Interviewer: The target is a phage tail assembly chaperone-like domain-containing protein from Pseudoalteromonas, with this sequence: MENFANESQMPLHILQEQSQWHAIRVMRDARLHSTDWLVVKYQEVEGAVPESLRVYRQALRDLPQTYSVPEDVVWPEKPEL

The starting antibody Fv, numbered sequentially along each chain, is: VH: QVQLQESGPGLVKPSETLSLTCTVSGFFTSDDAFHWVRQAPGKGLEWLGVINLDGDYIYNTPFTSRLTISVDTSKNQFSLKLSSVTAADTAVYYCARSEMPIIYHWGQGTLVTVSS VL: EIVLTQSPDFQSVTPKEKVTITCRASQSVLPNLHWYQQKPDQSPKLLIKHETERLSGIPSRFSGSGSGTDFTLTINSLEAEDAATYYCQQTWKYPYTFGQGTKLEIK

Predicted complex (target, then binder):
Amino acid sequence: MENFANESQMPLHILQEQSQWHAIRVMRDARLHSTDWLVVKYQEVEGAVPESLRVYRQALRDLPQTYSVPEDVVWPEKPEL
Amino acid sequence: QVQLQESGPGLVKPSETLSLTCTVSGFFTSDDAFHWVRQAPGKGLEWLGVINLDGDYIYNTPFTSRLTISVDTSKNQFSLKLSSVTAADTAVYYCARSEMPIIYHWGQGTLVTVSS
Amino acid sequence: EIVLTQSPDFQSVTPKEKVTITCRASQSVLPNLHWYQQKPDQSPKLLIKHETERLSGIPSRFSGSGSGTDFTLTINSLEAEDAATYYCQQTWKYPYTFGQGTKLEIK
């Protein structure tokens, strides 16, 4: 995770883009955390995480690498479980 | 505590330049940016533009030919100039401070009337 | 530019009623949709940032929600002091834009 707290007076477009990425990462982390209980449940009950949940969570983790422009981000759809 | 105060003439003649100053108190950080927002009587809020302490700015598209926002850090002041005004520019003008991208603090606003 | 359309434009409400104000964006602005309150002859005051985050000192009767392009401000039990005009604002991209406002009056 990049630390932008020490940067002096950024160009406004760069600051906006950094703000957009920060917001995306916060939302991504929240969506990952909201499904943590499902990972624990399926590991305990069935001994394996469903493929659809694993793919969803990996797509979330990969968002900053998949997209170069925050305005292009398309959020993966949460599986029905 | 951060405070912002608008000042300038309340009456401007058509075709002239509206000129306002915002004086800011408090401590500045690298995330600070300063905005001008206006509100015509009985109407909604209209974002005019933003400037940072280095003088980097972005204007709302309809105003790019008439609007100048500037900063004077030695005086803790930001300025707005709007040229070639008409009655449509009659509004309360607010200066505001953001920790980008969120505006947290607003001045009290100053009414500028464009009239002959 | 991103257009924010609020509904309703005006509502006359009885104290203690639940009030719902909507804001629809012309494209996604998540998570940068904010709500302001403006009482007569006063400056706007930030109520809720990032759709749901209530600012310190804002009564719990105010709440926000939304996803994608549809956002809601709710006042769960209206009080007389809540008579004001409410604006949504997006700061997802330049130029920043406001909704046209929703005026609440007390019956």
């Amino acid at each position: 995770m990049e630390n932008f707290a020490n940067e002096s007076q950024m160009p406004l477009h760069i600051l906006q883009e950094q703000s957009q990425w920060h917001a995306i990462r916060v939302m991504r982390d929240a969506r990952l955390h909201s499904t943590d209980w499902l990972v624990v449940k399926y590991q305990e009950v069935e001994g394996a995480v469903p493929e659809s949940l694993r793919v969803y969570r990996q797509a979330l983790r990969d968002l900053p690498q998949t997209y170069s422009v925050p305005e292009d981000v398309v959020w993966p759809e949460k599986p029905e479980l | 505590q951060v405070q912002l105060q608008e000042s300038g003439p309340g009456l401007v003649k058509p075709s002239e330049t509206l000129s306002l100053t915002c004086t800011v108190s408090g401590f500045f950080t690298s995330d600070d940016a300063f905005h001008w927002v206006r509100q015509a009587p009985g109407k909604g809020l209209e974002w005019l533009g933003v400037i940072n302490l280095d003088g980097d700015y972005i204007y709302n598209t309809p105003f790019t030919s008439r609007l100048t926002i500037s900063v004077d850090t030695s005086k803790n002041q930001f300025s707005l100039k709007l040229s070639s005004v008409t009655a449509a520019d009659t509004a309360v003008y607010y200066c505001a401070r953001s920790e980008m991208p969120i505006i947290y603090h607003w001045g009290q606003g100053t009414l500028v009337t464009v009239s002959s | 530019e991103i257009v924010l359309t609020q509904s309703p434009d005006f509502q006359s409400v009885t104290p203690k009623e639940k009030v719902t104000i909507t804001c629809r964006a012309s494209q996604s602005v998540l998570p940068n949709l904010h709500w302001y309150q403006q009482k007569p002859d006063q400056s706007p005051k930030l109520l809720i940032k990032h759709e749901t985050e209530r600012l310190s000192g804002i009564p719990s009767r105010f709440s926000g929600s939304g996803s994608g392009t549809d956002f809601t401000l709710t006042i769960n039990s209206l009080e007389a002091e809540d008579a004001a005009t409410y604006y949504c604002q997006q700061t997802w991209k330049y130029p920043y834009t406001f909704g046209q406002g929703t005026k609440l009056e007390i019956k």

Designer: All structures and binding effects discussed here come from prediction rather than measurement.

Interviewer: The first round pairs light L30->V/Y96->S, in CDR-L1 and CDR-L3. What happens?

Designer: The pair is predicted to weaken binding, so the starting design remains the reference, our best so far. Light L30 rests against target M27, while light Y96 touches and hydrogen-bonds to target Q16. Shorter side chains may fail to reach these partners, but the variant cannot be placed reliably on the target, and neither substitution is isolated.

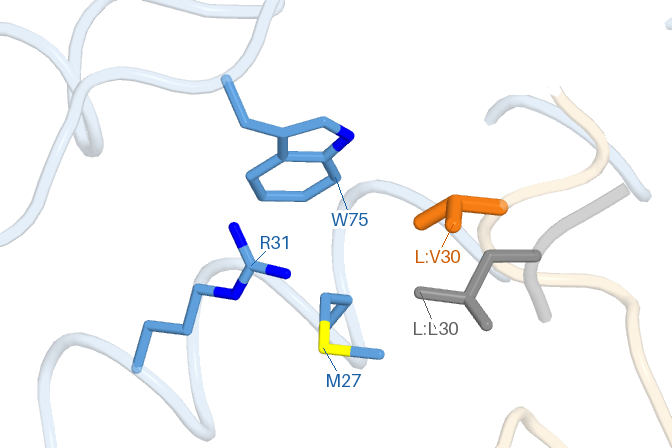
Light L30->V is shown with the old side chain in gray, the new one in orange, and target M27, R31 and W75 in blue. Throughout, dashed lines are the polar contacts of just the one model drawn; the text counts only contacts that most of the models share.

Interviewer: What about heavy Y57->T/P101->V, in CDR-H2 and CDR-H3?

Designer: Together they are predicted to strengthen binding, and both enter the reference. Heavy 57 only grazes target L12 either way. At heavy 101, proline meets target S19, whereas valine also reaches L15 and Q16. Elsewhere, heavy S30 and D31 gain contacts while light K93 and Y94 lose some. Valine plausibly covers the helix better, though the credit belongs to the pair.

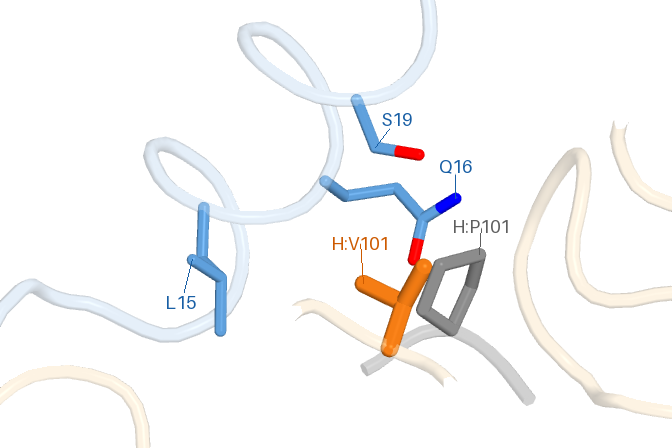
Heavy P101->V appears with target L15, Q16 and S19.

Interviewer: And if that new threonine changes again, with heavy T57->H?

Designer: Predicted binding is about the same, so threonine stays. Histidine likewise only brushes target L12, suggesting that this side chain contributes little. Heavy F27 and F28 pick up contacts near the target's N-terminus, while heavy V50 loses target L12.

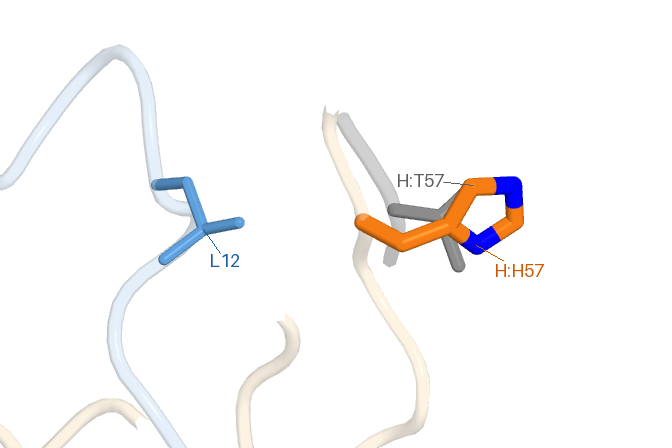
Heavy T57->H is drawn beside target L12.

Interviewer: How does heavy D31->Y, in CDR-H1, fare?

Designer: It leaves predicted binding essentially unchanged and is not kept. Aspartate lies against target L15, and tyrosine adds target M10. The ring covers more hydrophobic surface, yet that brings no evident benefit.

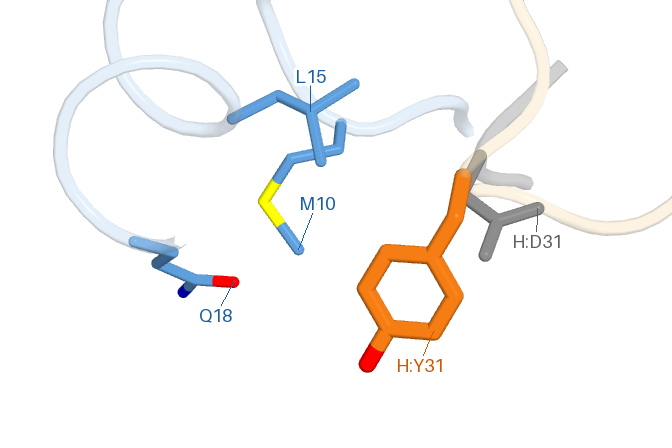
Target M10, L15 and Q18 accompany heavy D31->Y.

Interviewer: What does light E51->A do in CDR-L2?

Designer: This substitution is predicted to boost binding and joins the reference. Neither residue has a lasting contact with the target, so direct contacts do not explain it. Elsewhere, heavy F28 and N76 now meet target F4, and light L30 reaches target A23. Removing a charged side chain may let the loops settle differently, but that is an inference.

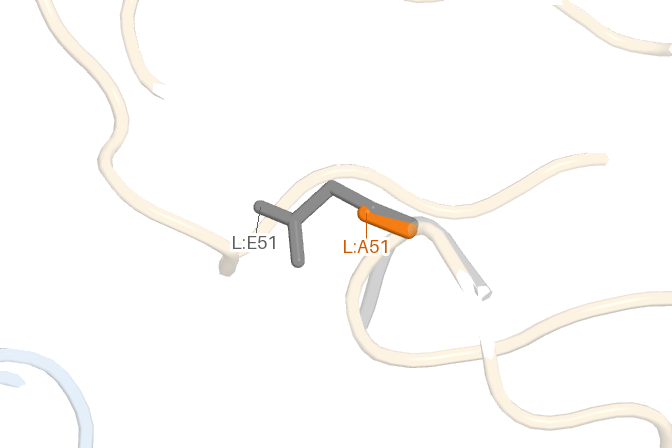
Light E51->A is shown with no target residue near enough to draw.

Interviewer: The next round makes light Y94->R, in CDR-L3. What is the result?

Designer: Binding is predicted to weaken, so tyrosine remains. Both residues lie against target Q16. Arginine adds a hydrogen bond to it through the backbone, and light K93 forms a salt bridge with target E71. However, heavy D31, I58 and V101 lose their packing against target L15, H13 and Q16, respectively. The new polar contacts apparently do not make up for that looser fit.

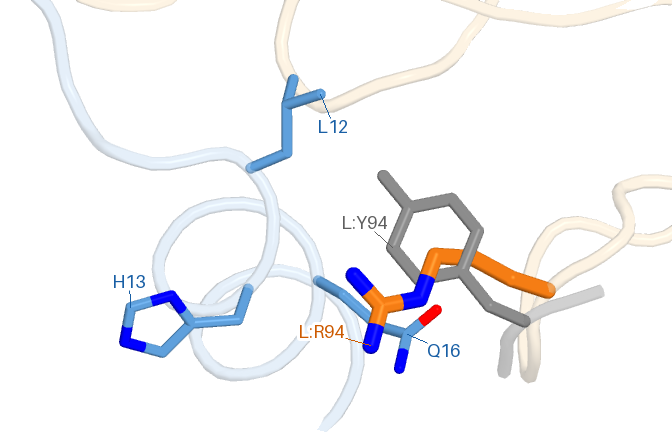
Light Y94->R appears alongside target L12, H13 and Q16.

Interviewer: Back in CDR-H1, what comes of heavy D31->K?

Designer: Predicted binding holds steady, and the reference keeps aspartate. Lysine maintains the contact with target L15, although heavy V101 loses its own. Since acidic, aromatic and basic residues fare alike, heavy 31 seems to have little chemical preference.

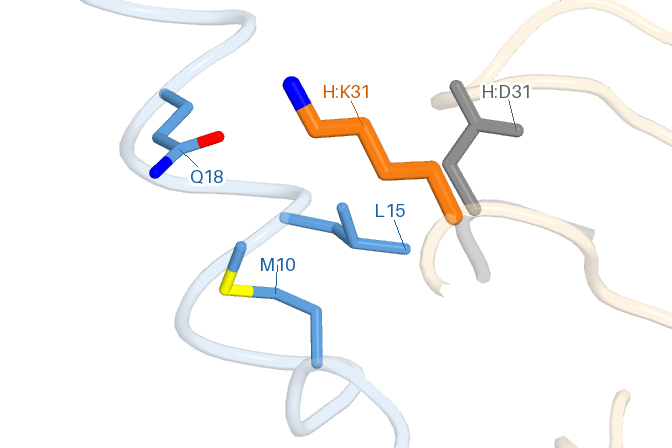
Heavy D31->K is shown with target M10, L15 and Q18.

Interviewer: And heavy V101->T, in CDR-H3?

Designer: No real change in binding is predicted, so valine stays. Threonine has a similar branched shape and still meets target Q16 and S19. It gives up target L15 but hydrogen-bonds to S19, perhaps an even exchange of nonpolar contact for polar.

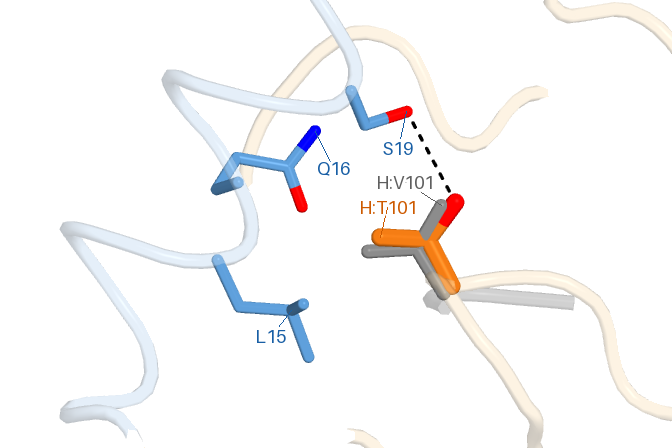
Target L15, Q16 and S19 are drawn around heavy V101->T.

Interviewer: What follows from heavy N52->D/light K93->G, in CDR-H2 and CDR-L3?

Designer: They are predicted to diminish binding sharply, and both are dropped. Heavy N52 hydrogen-bonds to the backbone of target M10. Aspartate, lacking the amide donor, loses that bond. Heavy D54 and D56 also lose their bonds to the target backbone, despite new bonds elsewhere to target Q9. Light K93 has only glancing contacts, but glycine could loosen its loop. The disrupted network is a plausible cause, though the two effects cannot be separated.

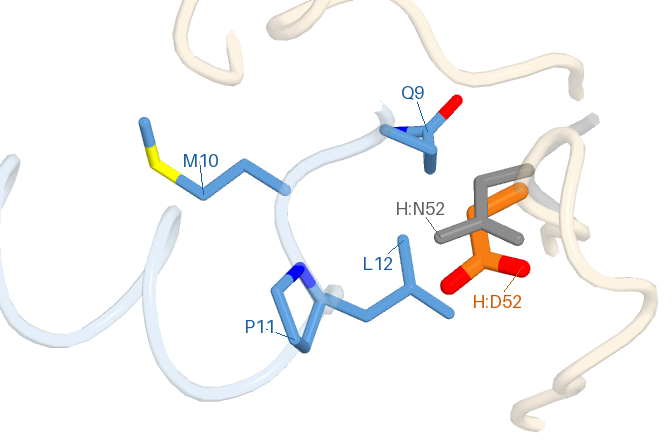
Heavy N52->D appears with target Q9, M10, P11 and L12.

Interviewer: Nearby in CDR-H2, how does heavy D54->G turn out?

Designer: Modelled binding stays roughly level, and the reference stands. Aspartate contacts target Q9 and hydrogen-bonds to its backbone, while glycine hardly reaches it. Contacts with target F4 also disappear. These interactions appear dispensable, or glycine's flexibility may compensate.

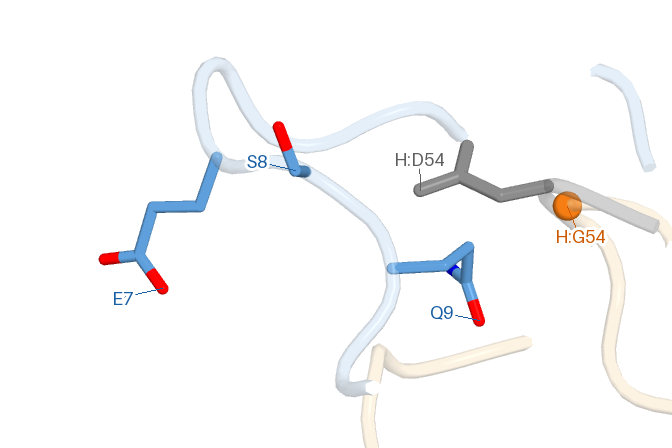
Heavy D54->G is drawn near target E7, S8 and Q9.

Interviewer: What about heavy I58->F, in the same loop?

Designer: It is predicted to bind about equally well and is not adopted. Isoleucine touches target L12 and H13, whereas phenylalanine merely skims L12. A larger hydrophobic side chain does not necessarily make more contact.

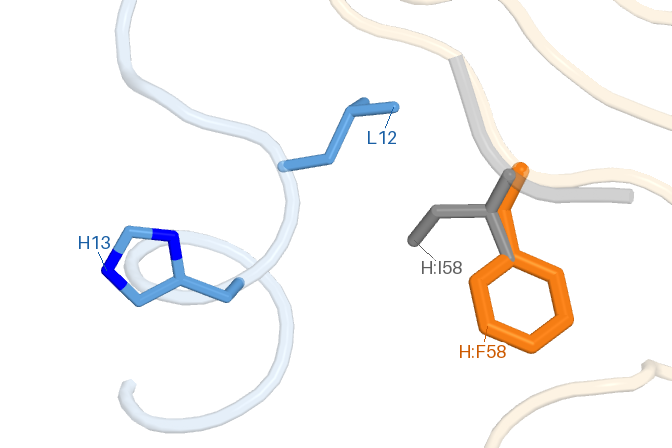
Target L12 and H13 are shown beside heavy I58->F.

Interviewer: This round combines heavy S30->I/D54->Y, across CDR-H1 and CDR-H2. How does it compare?

Designer: The combination is predicted to weaken binding greatly, so neither is kept. Heavy S30 uses its backbone to hydrogen-bond with target E7 and M10, and heavy D54 bonds to the backbone of target Q9. Their replacements offer only packing around Q9 and M10, and light L30 loses target A23 and I24. Added bulk may keep the target loop from its hydrogen-bonding position. Since glycine is tolerated at heavy 54, losing that aspartate's bond alone is an unlikely explanation.

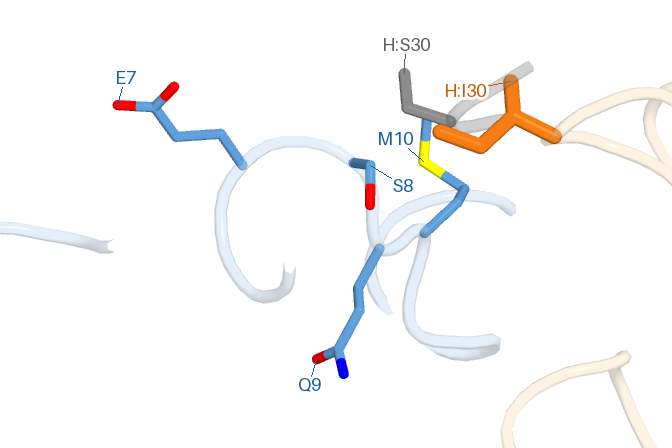
Heavy S30->I appears with target E7, S8, Q9 and M10.

Interviewer: Over in CDR-L1, what does light L30->W do?

Designer: Tryptophan is predicted to diminish binding, and leucine stays. Leucine nestles among target A23, I24, M27 and W75, but tryptophan meets only V26 and M27. Light W92 and S67 also lose contacts with this helix. The large ring probably fits the hydrophobic patch less well and disturbs its neighbors.

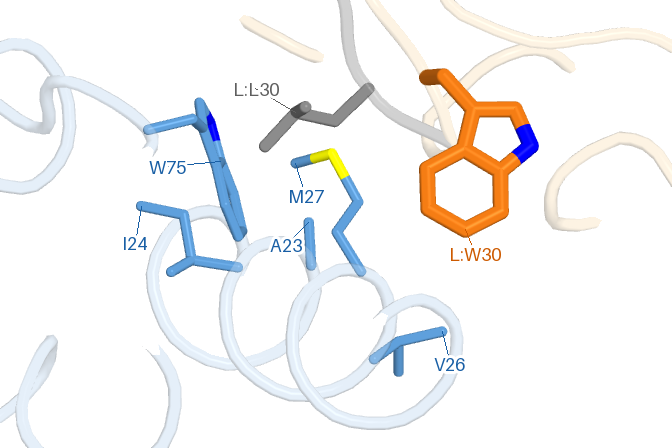
Light L30->W is shown with target A23, I24, V26, M27 and W75.

Interviewer: And heavy I58->N, in CDR-H2?

Designer: The predicted effect on binding is negligible, so isoleucine remains. Like phenylalanine, asparagine gives up target H13 and scarcely touches L12, which also loses contact with heavy V50 and N52. Both variants suggest that packing from heavy 58 is optional.

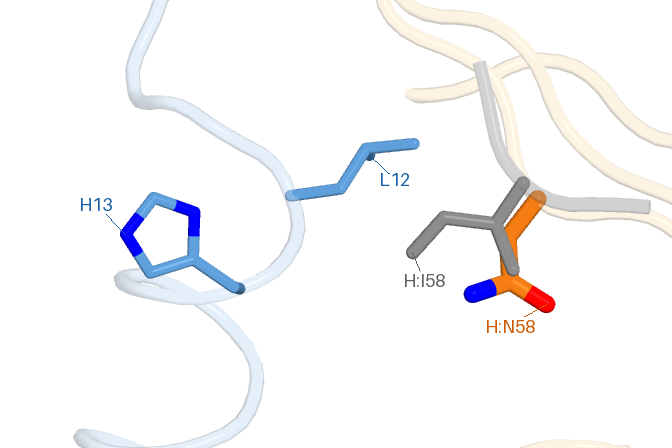
Heavy I58->N is drawn next to target L12 and H13.

Interviewer: What happens with light P31->I, in CDR-L1?

Designer: Isoleucine is predicted to strengthen binding, making this the new reference. It retains proline's contacts with target A23 and M27 and adds V26. A branched nonpolar side chain seems to cover this hydrophobic helix face more fully, even though heavy N52 loses target Q9 and heavy V101 loses target L15.

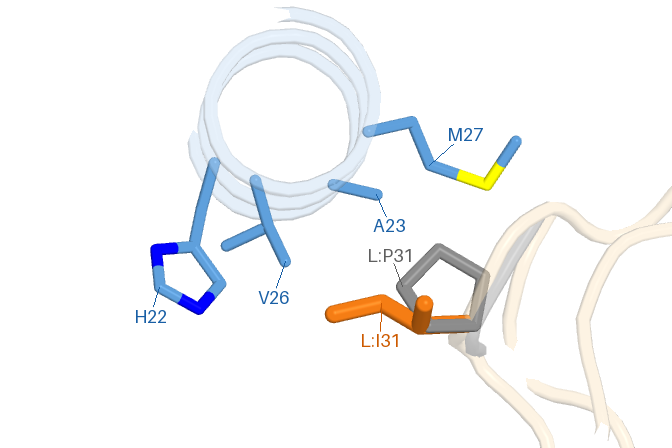
Target H22, A23, V26 and M27 accompany light P31->I.

Interviewer: How about heavy F27->W, in CDR-H1?

Designer: Binding is expected to stay much the same, and the substitution is left out. Phenylalanine has no consistent target contact, while tryptophan reaches target M1. A chain end is often mobile, so touching it may be worth little.

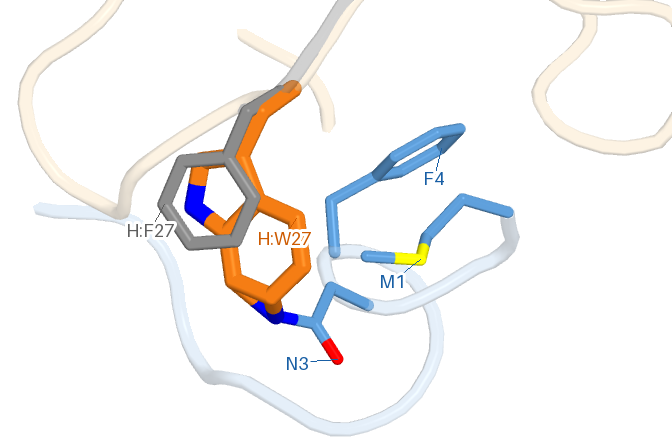
Heavy F27->W appears near target M1, N3 and F4.

Interviewer: What is the outcome of light I31->P/Y94->F, in CDR-L1 and CDR-L3?

Designer: This pair is predicted to diminish binding substantially, so the reference holds. Restoring proline gives up target V26, undoing the earlier gain. Phenylalanine still meets target Q16 but lacks tyrosine's hydroxyl, and heavy D31 loses target L15. The reversal probably explains part of the drop, while the contacts leave the hydroxyl's role unclear.

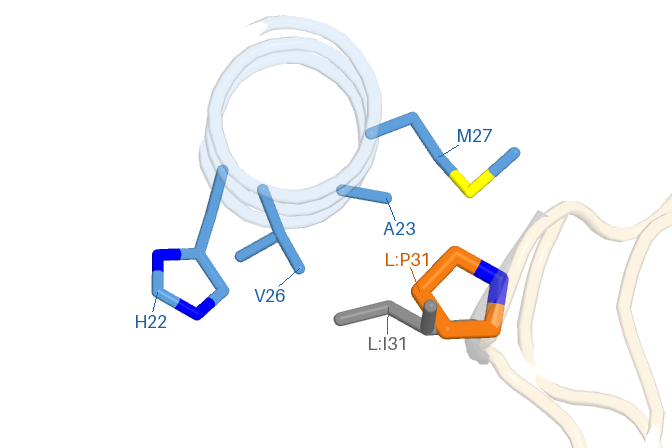
Light I31->P is shown beside target H22, A23, V26 and M27.

Interviewer: And heavy D56->E, in CDR-H2?

Designer: Predicted binding is effectively unaltered, so aspartate stays. Glutamate preserves both the packing against target L12 and the hydrogen bond to its backbone, and also touches target P11. Either side chain length apparently puts the carboxylate within reach.

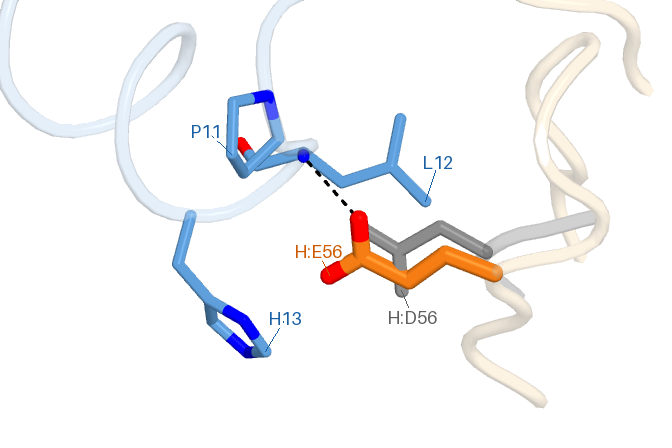
Heavy D56->E is drawn with target P11, L12 and H13.

Interviewer: Which design ranks best overall?

Designer: The one carrying heavy Y57->T/P101->V and light P31->I/E51->A. It is predicted to bind far better than the start, with a confidently modelled interface. Its sequence is: VH: QVQLQESGPGLVKPSETLSLTCTVSGFFTSDDAFHWVRQAPGKGLEWLGVINLDGDTIYNTPFTSRLTISVDTSKNQFSLKLSSVTAADTAVYYCARSEMVIIYHWGQGTLVTVSS VL: EIVLTQSPDFQSVTPKEKVTITCRASQSVLINLHWYQQKPDQSPKLLIKHATERLSGIPSRFSGSGSGTDFTLTINSLEAEDAATYYCQQTWKYPYTFGQGTKLEIK

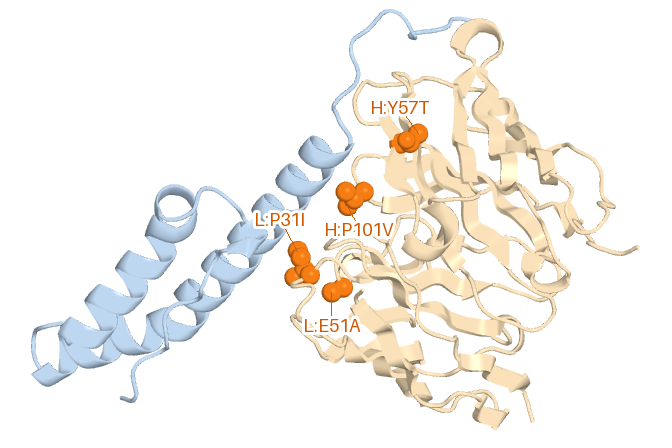
The whole final complex shows the target in pale blue and the binder in pale orange, with side chains that differ from the start as orange spheres.

Interviewer: What does this target want from a binder?

Designer: Along the target's Q9 to L12 backbone, the predictions favor compact hydrogen-bonding partners: serine at heavy 30, an amide at heavy 52 and a carboxylate at heavy 56. Around target Q16, S19 and Q20, they favor a small branched residue at heavy 101, valine or threonine, with light W92, Y94 and Y96 retained. The hydrophobic face formed by target A23, I24, V26 and M27 suits medium aliphatic side chains, leucine at light 30 and isoleucine at light 31. Away from direct contact, alanine is preferred to glutamate at light 51.

Heavy 27, 31, 57 and 58 tolerate the single substitutions tried. The predictions argue against tryptophan at light 30, proline at light 31 and arginine at light 94. They also disfavor shrinking light 30 and 96 together, adding bulk at both heavy 30 and 54, and pairing aspartate at heavy 52 with glycine at light 93.